# Reshaping a nanobody against a HEPN domain protein

The nanobody covers a helical surface on a HEPN domain-containing protein from unclassified Elusimicrobiota, where hydrophobic side chains lie beside acidic and basic ones. Structures and changes in binding all come from a predictive model, with nothing measured at the bench.

Target: MSPKKRSAKSVSEQEALSYLKKAEEFYLTMAEAFQKGRWNAAGLAGVHCAISATDALLGKKARIRSSGESHLEAVRLLKQYVGDPNIGAQSQRLYRVLSEKSLVEYDSREFREAEAAAVVKDVGRYFEWVKGHFPV

Starting nanobody: QVQLVESGGGLVQAGGSLRLSCAASGITASTYSMGWYRQAPGKERELVAGISSSGSIKYYADSVKGRFTISRDNAKNTVYLQMNSLKPEDTAVYYCAAGEDGVIIFDYWGQGTQVTVSS

The two are predicted to dock like this:
Amino acid sequence: MSPKKRSAKSVSEQEALSYLKKAEEFYLTMAEAFQKGRWNAAGLAGVHCAISATDALLGKKARIRSSGESHLEAVRLLKQYVGDPNIGAQSQRLYRVLSEKSLVEYDSREFREAEAAAVVKDVGRYFEWVKGHFPV
Amino acid sequence: QVQLVESGGGLVQAGGSLRLSCAASGITASTYSMGWYRQAPGKERELVAGISSSGSIKYYADSVKGRFTISRDNAKNTVYLQMNSLKPEDTAVYYCAAGEDGVIIFDYWGQGTQVTVSS
């Protein structure tokens, strides 16, 4: 029995929809924070939007999610299970956003407007693409 | 070659309503988020509302929540802003906007339509 630290976890169809709802809440929180000049908060909410959106999409497509211990693993799972012509560009957006996670959560260095705007743009394109895989 | 053409602006009494329309061309509406900015004389441009390509996500500035409603008709490649309970401070040039970067950052703007709210 191998350890479960980096293995994918099972996700029901209903759980995938719950992750989508969480992603939307984080998206709107990111948007409000950005408009109020709260760059660190916008970055943090954007990262969590991207994480929840990825869990929703992997749950939808493959009934799995990342273990949550490696966000690069989430990128690899996405590329493995989502057959979409935009997967290359979208996985790169996800990678860039997830690369900011340690900064926004733990580092004393603050986000500036340009860094927050880059996250907002990448998350915006990524989340819209994720939602395109769900019925309206 | 993206073109955004606003209409529906005008003069209205405080407490009244207007509906702005924005016809888009050179884009496929199902792939673009759209929104409305406004700019009053002497003020910075303000994002008023945004709507995702599917219509499932909407953003509103605090100053207009509960009074303004953004919607879209992708078959007509058109976005709308219903403005109710208008106040003199809503007086501005309103610009339609479009982009792929969600509902708060946009790459294209129209020429604008004037909304004037008199007391």

Numbering runs sequentially along each chain and follows no antibody scheme. Every swap is in the nanobody, and each mutant is made from and compared with the template, the best design so far.

## Mutant 1

What comes of S to R at position 52, V to T at 103 and I to L at 105?

Result: Predicted binding becomes far less likely. In the template, S52 in CDR2 hydrogen-bonds to target E128, while in CDR3, V103 meets target Y27 and I105 rests against target F34, A117, V120 and K121. The mutant has no reliable pose, and no single swap can be blamed.

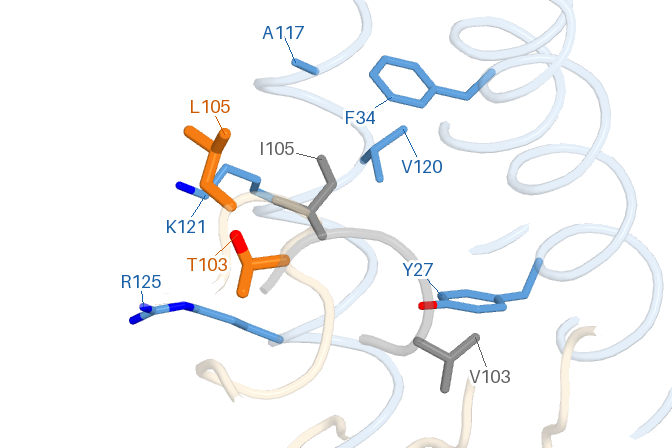
I105L and V103T overlaid on the template's pose near target Y27, F34 and V120, with old side chains gray, new ones orange and target residues blue. These views use one predicted model apiece and draw its polar contacts as dashes; the text counts only contacts that most of the models share.

## Mutant 2

How does S to T at position 52 fare alone?

Result: The model rates this mutant less likely to bind and cannot place it with confidence. Threonine keeps a hydroxyl, but its extra methyl may crowd the hydrogen bond to target E128.

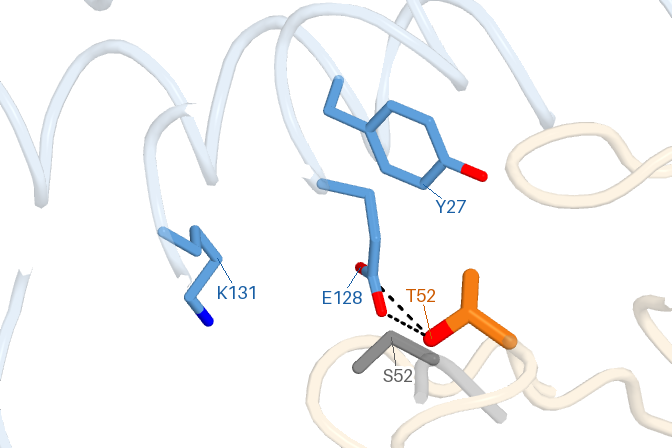
S52T beside target Y27, E128 and K131.

## Mutant 3

What does I to D at position 105 do?

Result: Binding is much less likely, by the model, and the pose is uncertain. Isoleucine covers target F34, A117 and V120, a nonpolar patch that probably compensates poorly for stripping water from a carboxylate.

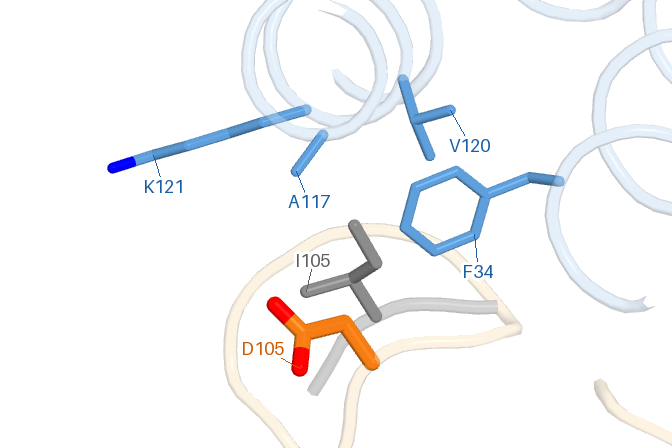
I105D beside target F34, A117, V120 and K121.

## Mutant 4

What about Y to N at position 59, in CDR2?

Result: The predicted chance of binding falls sharply. The tyrosine lies against target A31 and E32. No dependable pose emerges, but asparagine is presumably too short and polar to replace the ring.

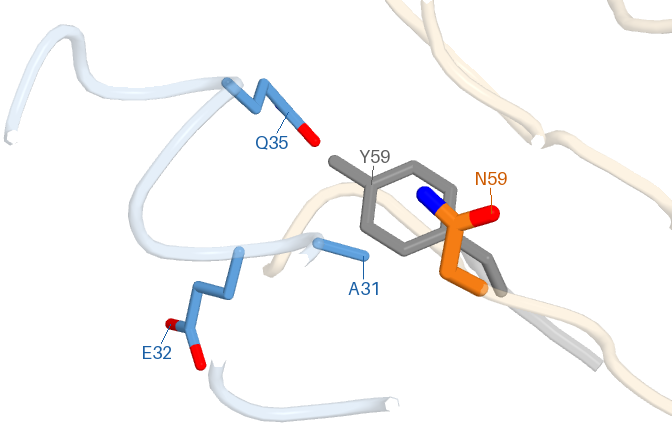
Y59N beside target A31, E32 and Q35.

## Mutant 5

What follows from S to I at position 52?

Result: This mutant is far less likely to bind in the model, which finds no settled pose. Isoleucine adds bulk and removes the hydroxyl that bonds to target E128. Together with threonine, it suggests a tight, polar site.

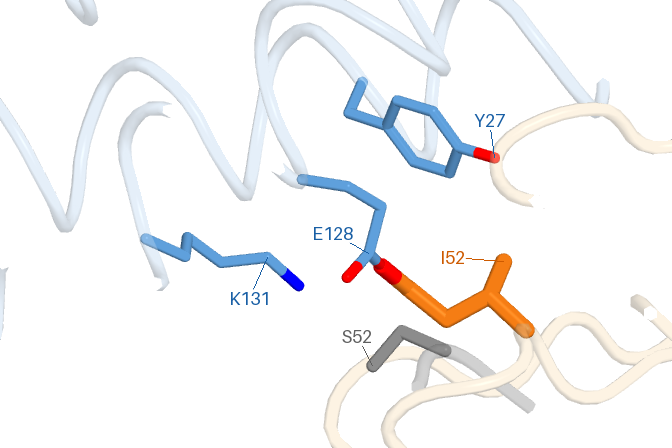
S52I beside target Y27, E128 and K131.

## Mutant 6

How do I to K at position 57, D to Y at 101, I to N at 104 and I to L at 105 combine?

Result: The model makes binding far less likely and leaves the pose unresolved. In the template, I57 in CDR2 touches target Y27, F127 and K131, and I104 touches target A31, F34 and V120. Polar replacements may disrupt that packing, but their effects cannot be separated from those of the other swaps.

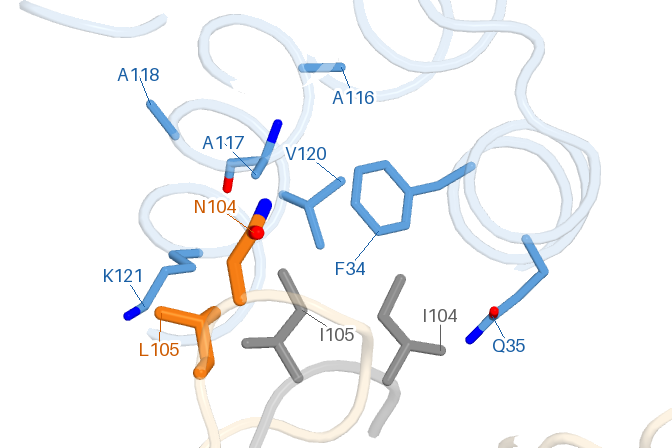
I104N and I105L overlaid on the template's pose near target F34, Q35, V120 and K121.

## Mutant 7

What happens with I to A at position 104, in CDR3?

Result: The mutant is far more likely to bind, by the model, and becomes the template. Alanine gives up target F34 and V120, keeps A31 and gains a backbone hydrogen bond to target Q35. A smaller side chain may let the loop seat more comfortably.

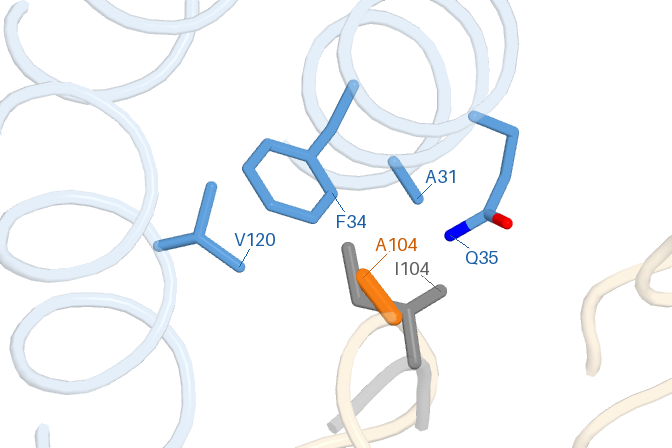
I104A beside target A31, F34, Q35 and V120.

## Mutant 8

What does V to I at position 103 change?

Result: The predicted likelihood of binding is about the same, so the template stays. Both side chains lie against target Y27, with the same backbone hydrogen bond. Nanobody Y59 loses touch with target A31, at no evident cost.

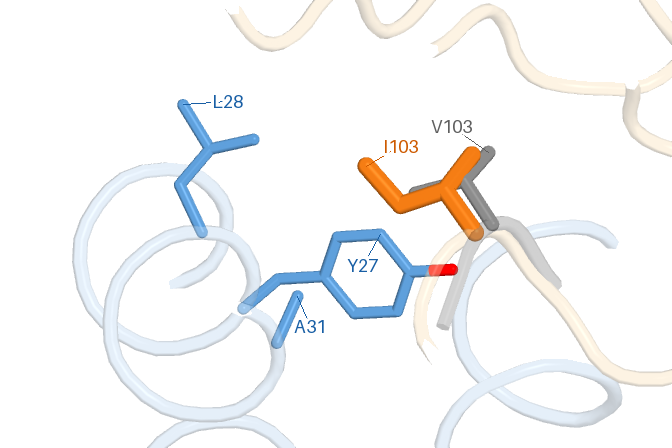
V103I beside target Y27, L28 and A31.

## Mutant 9

How does D to W at position 101, in CDR3, fare?

Result: Binding is more likely in the model, and the swap is carried forward. Aspartate touches target K121 and forms a salt bridge with R125, whereas tryptophan lies against both. Their long side chains offer a surface for a broad ring, which appears to outweigh the lost charge pair.

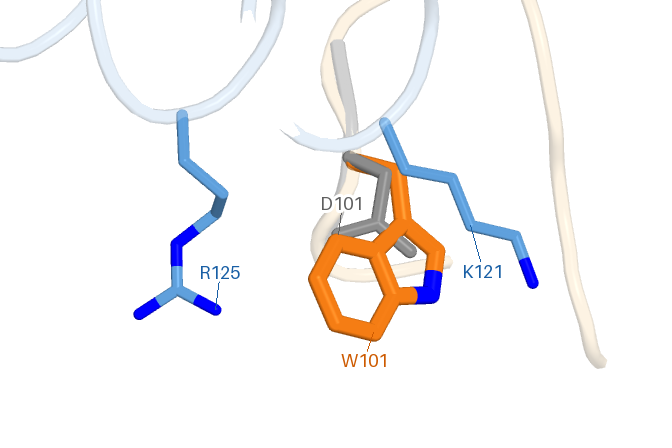
D101W beside target K121 and R125.

## Mutant 10

What does I to L at position 105 do by itself?

Result: The model finds binding about as likely as before, and the template is unchanged. Leucine keeps target F34 and K121 but loses A117 and V120. The patch seems to accept either hydrophobic shape.

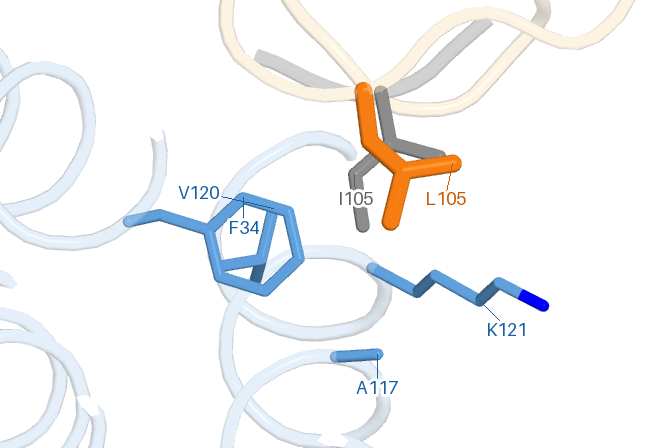
I105L beside target F34, A117, V120 and K121.

## Mutant 11

What comes of K to I at position 58, G to A at 102 and I to L at 105?

Result: Predicted binding becomes more likely, and all three swaps enter the template. Glycine only grazes target Y27 and G124, while alanine rests on V120. L105 meets target F34, V120 and K121, and position 58 still just brushes target L28.

Elsewhere, the backbone hydrogen bond to target Q35 passes from nanobody A104 to L47. Nanobody S53 gains one to target E128 and S56 settles against target K131, while D62 loses its salt bridge to target K36. The added methyl at 102 may help, but it is not tested alone.

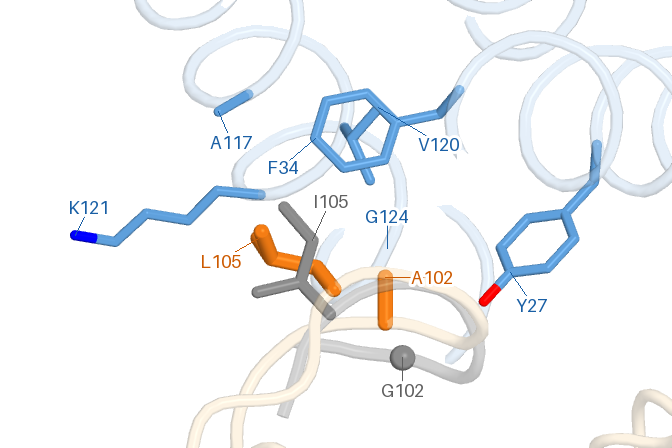
I105L and G102A beside target Y27, F34, V120 and K121.

## Mutant 12

What about S to A at position 33, S to K at 54 and F to L at 106?

Result: This mutant is less likely to bind, by the model. In CDR2, K54 trades serine's side-chain hydrogen bond to target E128 for packing and keeps the backbone bond. Nanobody L47 loses its bond to target Q35. Positions 33 and 106 have no lasting target contact before or after, so the contacts leave the cause unclear.

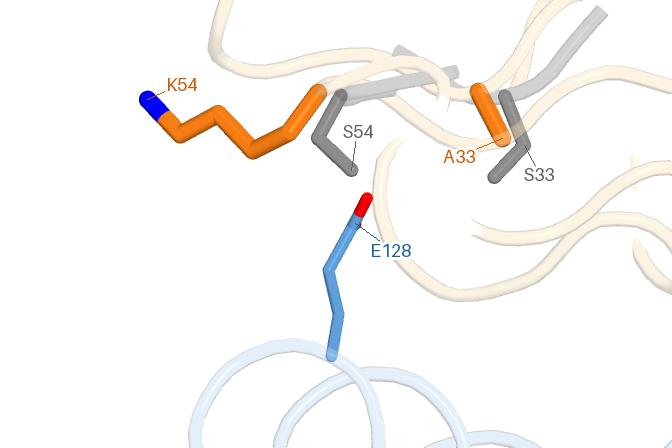
S54K and S33A, with target E128.

## Mutant 13

What follows from S to E at position 56, in CDR2?

Result: The modelled chance of binding drops steeply. Glutamate keeps serine's contacts with target K131 and reaches V136, but loses the hydrogen bond to target E128. Repulsion from that nearby acid is a plausible cause.

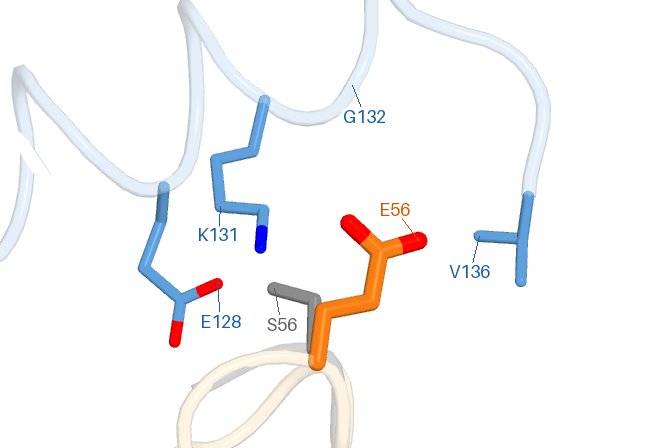
S56E beside target E128, K131 and V136.

## Mutant 14

How do G to D at position 55, E to Y at 100 and A to L at 102 combine?

Result: Binding is far less likely in the model, with no trustworthy pose. Tyrosine cannot keep E100's salt bridge to target R125, leucine may overfill the space by target V120, and aspartate adds negative charge to the loop facing target E128. Any of these could contribute.

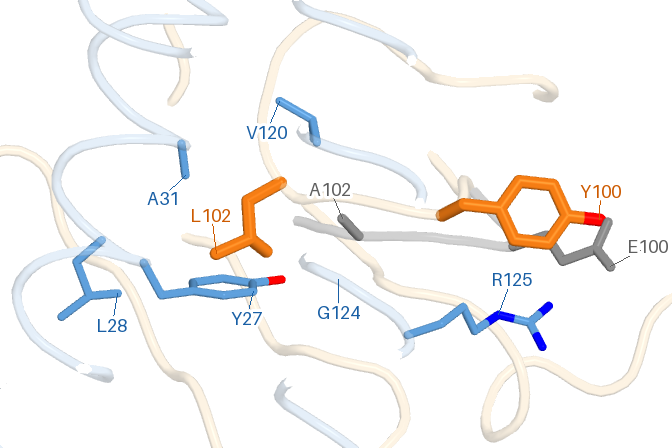
E100Y and A102L overlaid on the template's pose near target Y27, V120 and R125.

## Mutant 15

What happens with A to D at position 104?

Result: The model judges binding much less likely and gives no firm pose. Alanine sits against target A31, in a spot that probably suits neither isoleucine's bulk nor aspartate's charge.

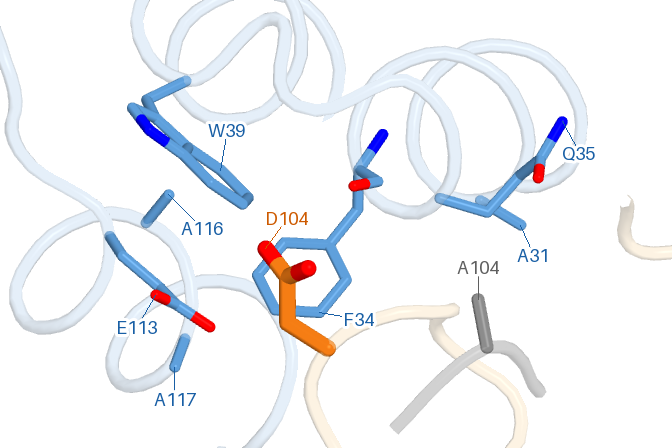
A104D overlaid on the template's pose near target A31, F34 and Q35.

## Mutant 16

What does S to L at position 56 do?

Result: Predicted binding is about equally likely, so serine stays. Like glutamate, leucine keeps the contacts with target K131 and loses the hydrogen bond to E128. That bond therefore looks dispensable, which points to charge as glutamate's problem.

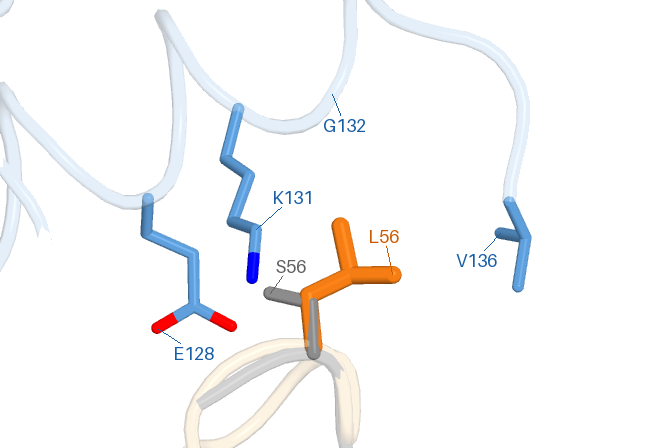
S56L beside target E128, K131 and V136.

## Mutant 17

What comes of T to D at position 31, S to A at 53, S to K at 54 and V to I at 103?

Result: The mutant is more likely to bind, by the model, and becomes the template. Nanobody A53 and K54 lose their side-chain hydrogen bonds to target E128 but keep the backbone ones, and K54 lies against it. I103 adds target A31 to its contact with Y27. Position 31, in CDR1, makes no lasting contact either way.

No swap can take the credit, since V to I alone changes little and S to K also appears in mutant 12.

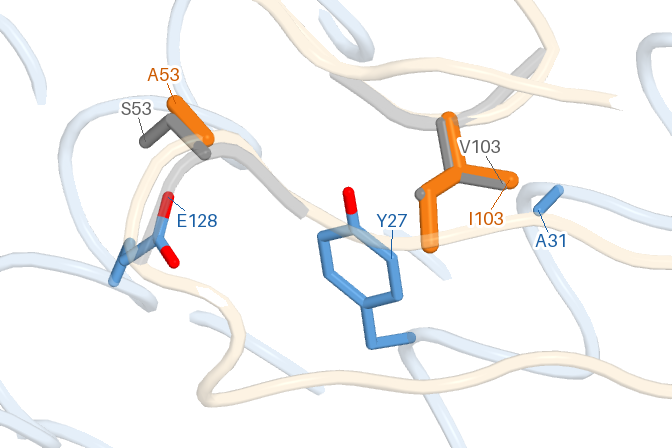
V103I and S53A beside target Y27, A31 and E128.

## What does this target want from a binder?

Mutant 17 is the best design overall, with a confidently modelled interface and a far higher predicted likelihood of binding than the start.

Final nanobody: QVQLVESGGGLVQAGGSLRLSCAASGITASDYSMGWYRQAPGKERELVAGISAKGSIIYYADSVKGRFTISRDNAKNTVYLQMNSLKPEDTAVYYCAAGEWAIALFDYWGQGTQVTVSS

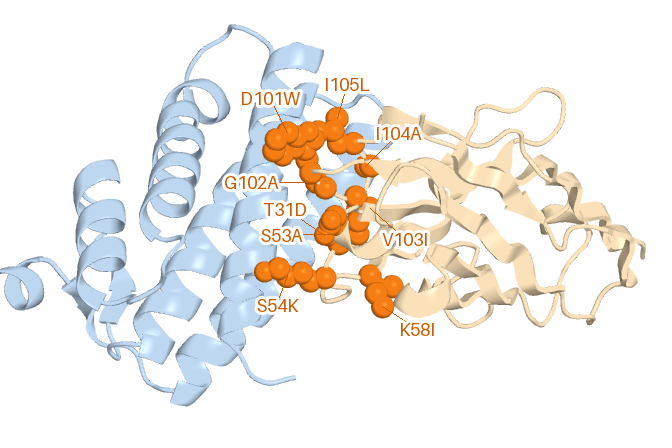
The final complex, with the target pale blue, the nanobody pale orange and side chains that differ from the start as orange spheres.

In CDR3, the predictions favor hydrophobic side chains matched to the available room: alanine at 104 against target A31, isoleucine or leucine at 105 against F34 and V120, and valine or isoleucine at 103 against Y27. They prefer tryptophan to aspartate at 101, across target K121 and R125. The best design also keeps E100 paired with target R125 and A102 on V120, though neither is tested alone.

In CDR2, positions 52 to 56 surround target E128 with hydrogen bonds, several from the backbone, while I57 covers target Y27 and F127. The predictions favor serine at 52 and tyrosine at 59, with serine or leucine at 56. They argue against larger side chains at 52, asparagine at 59 and acids at 56, 104 or 105.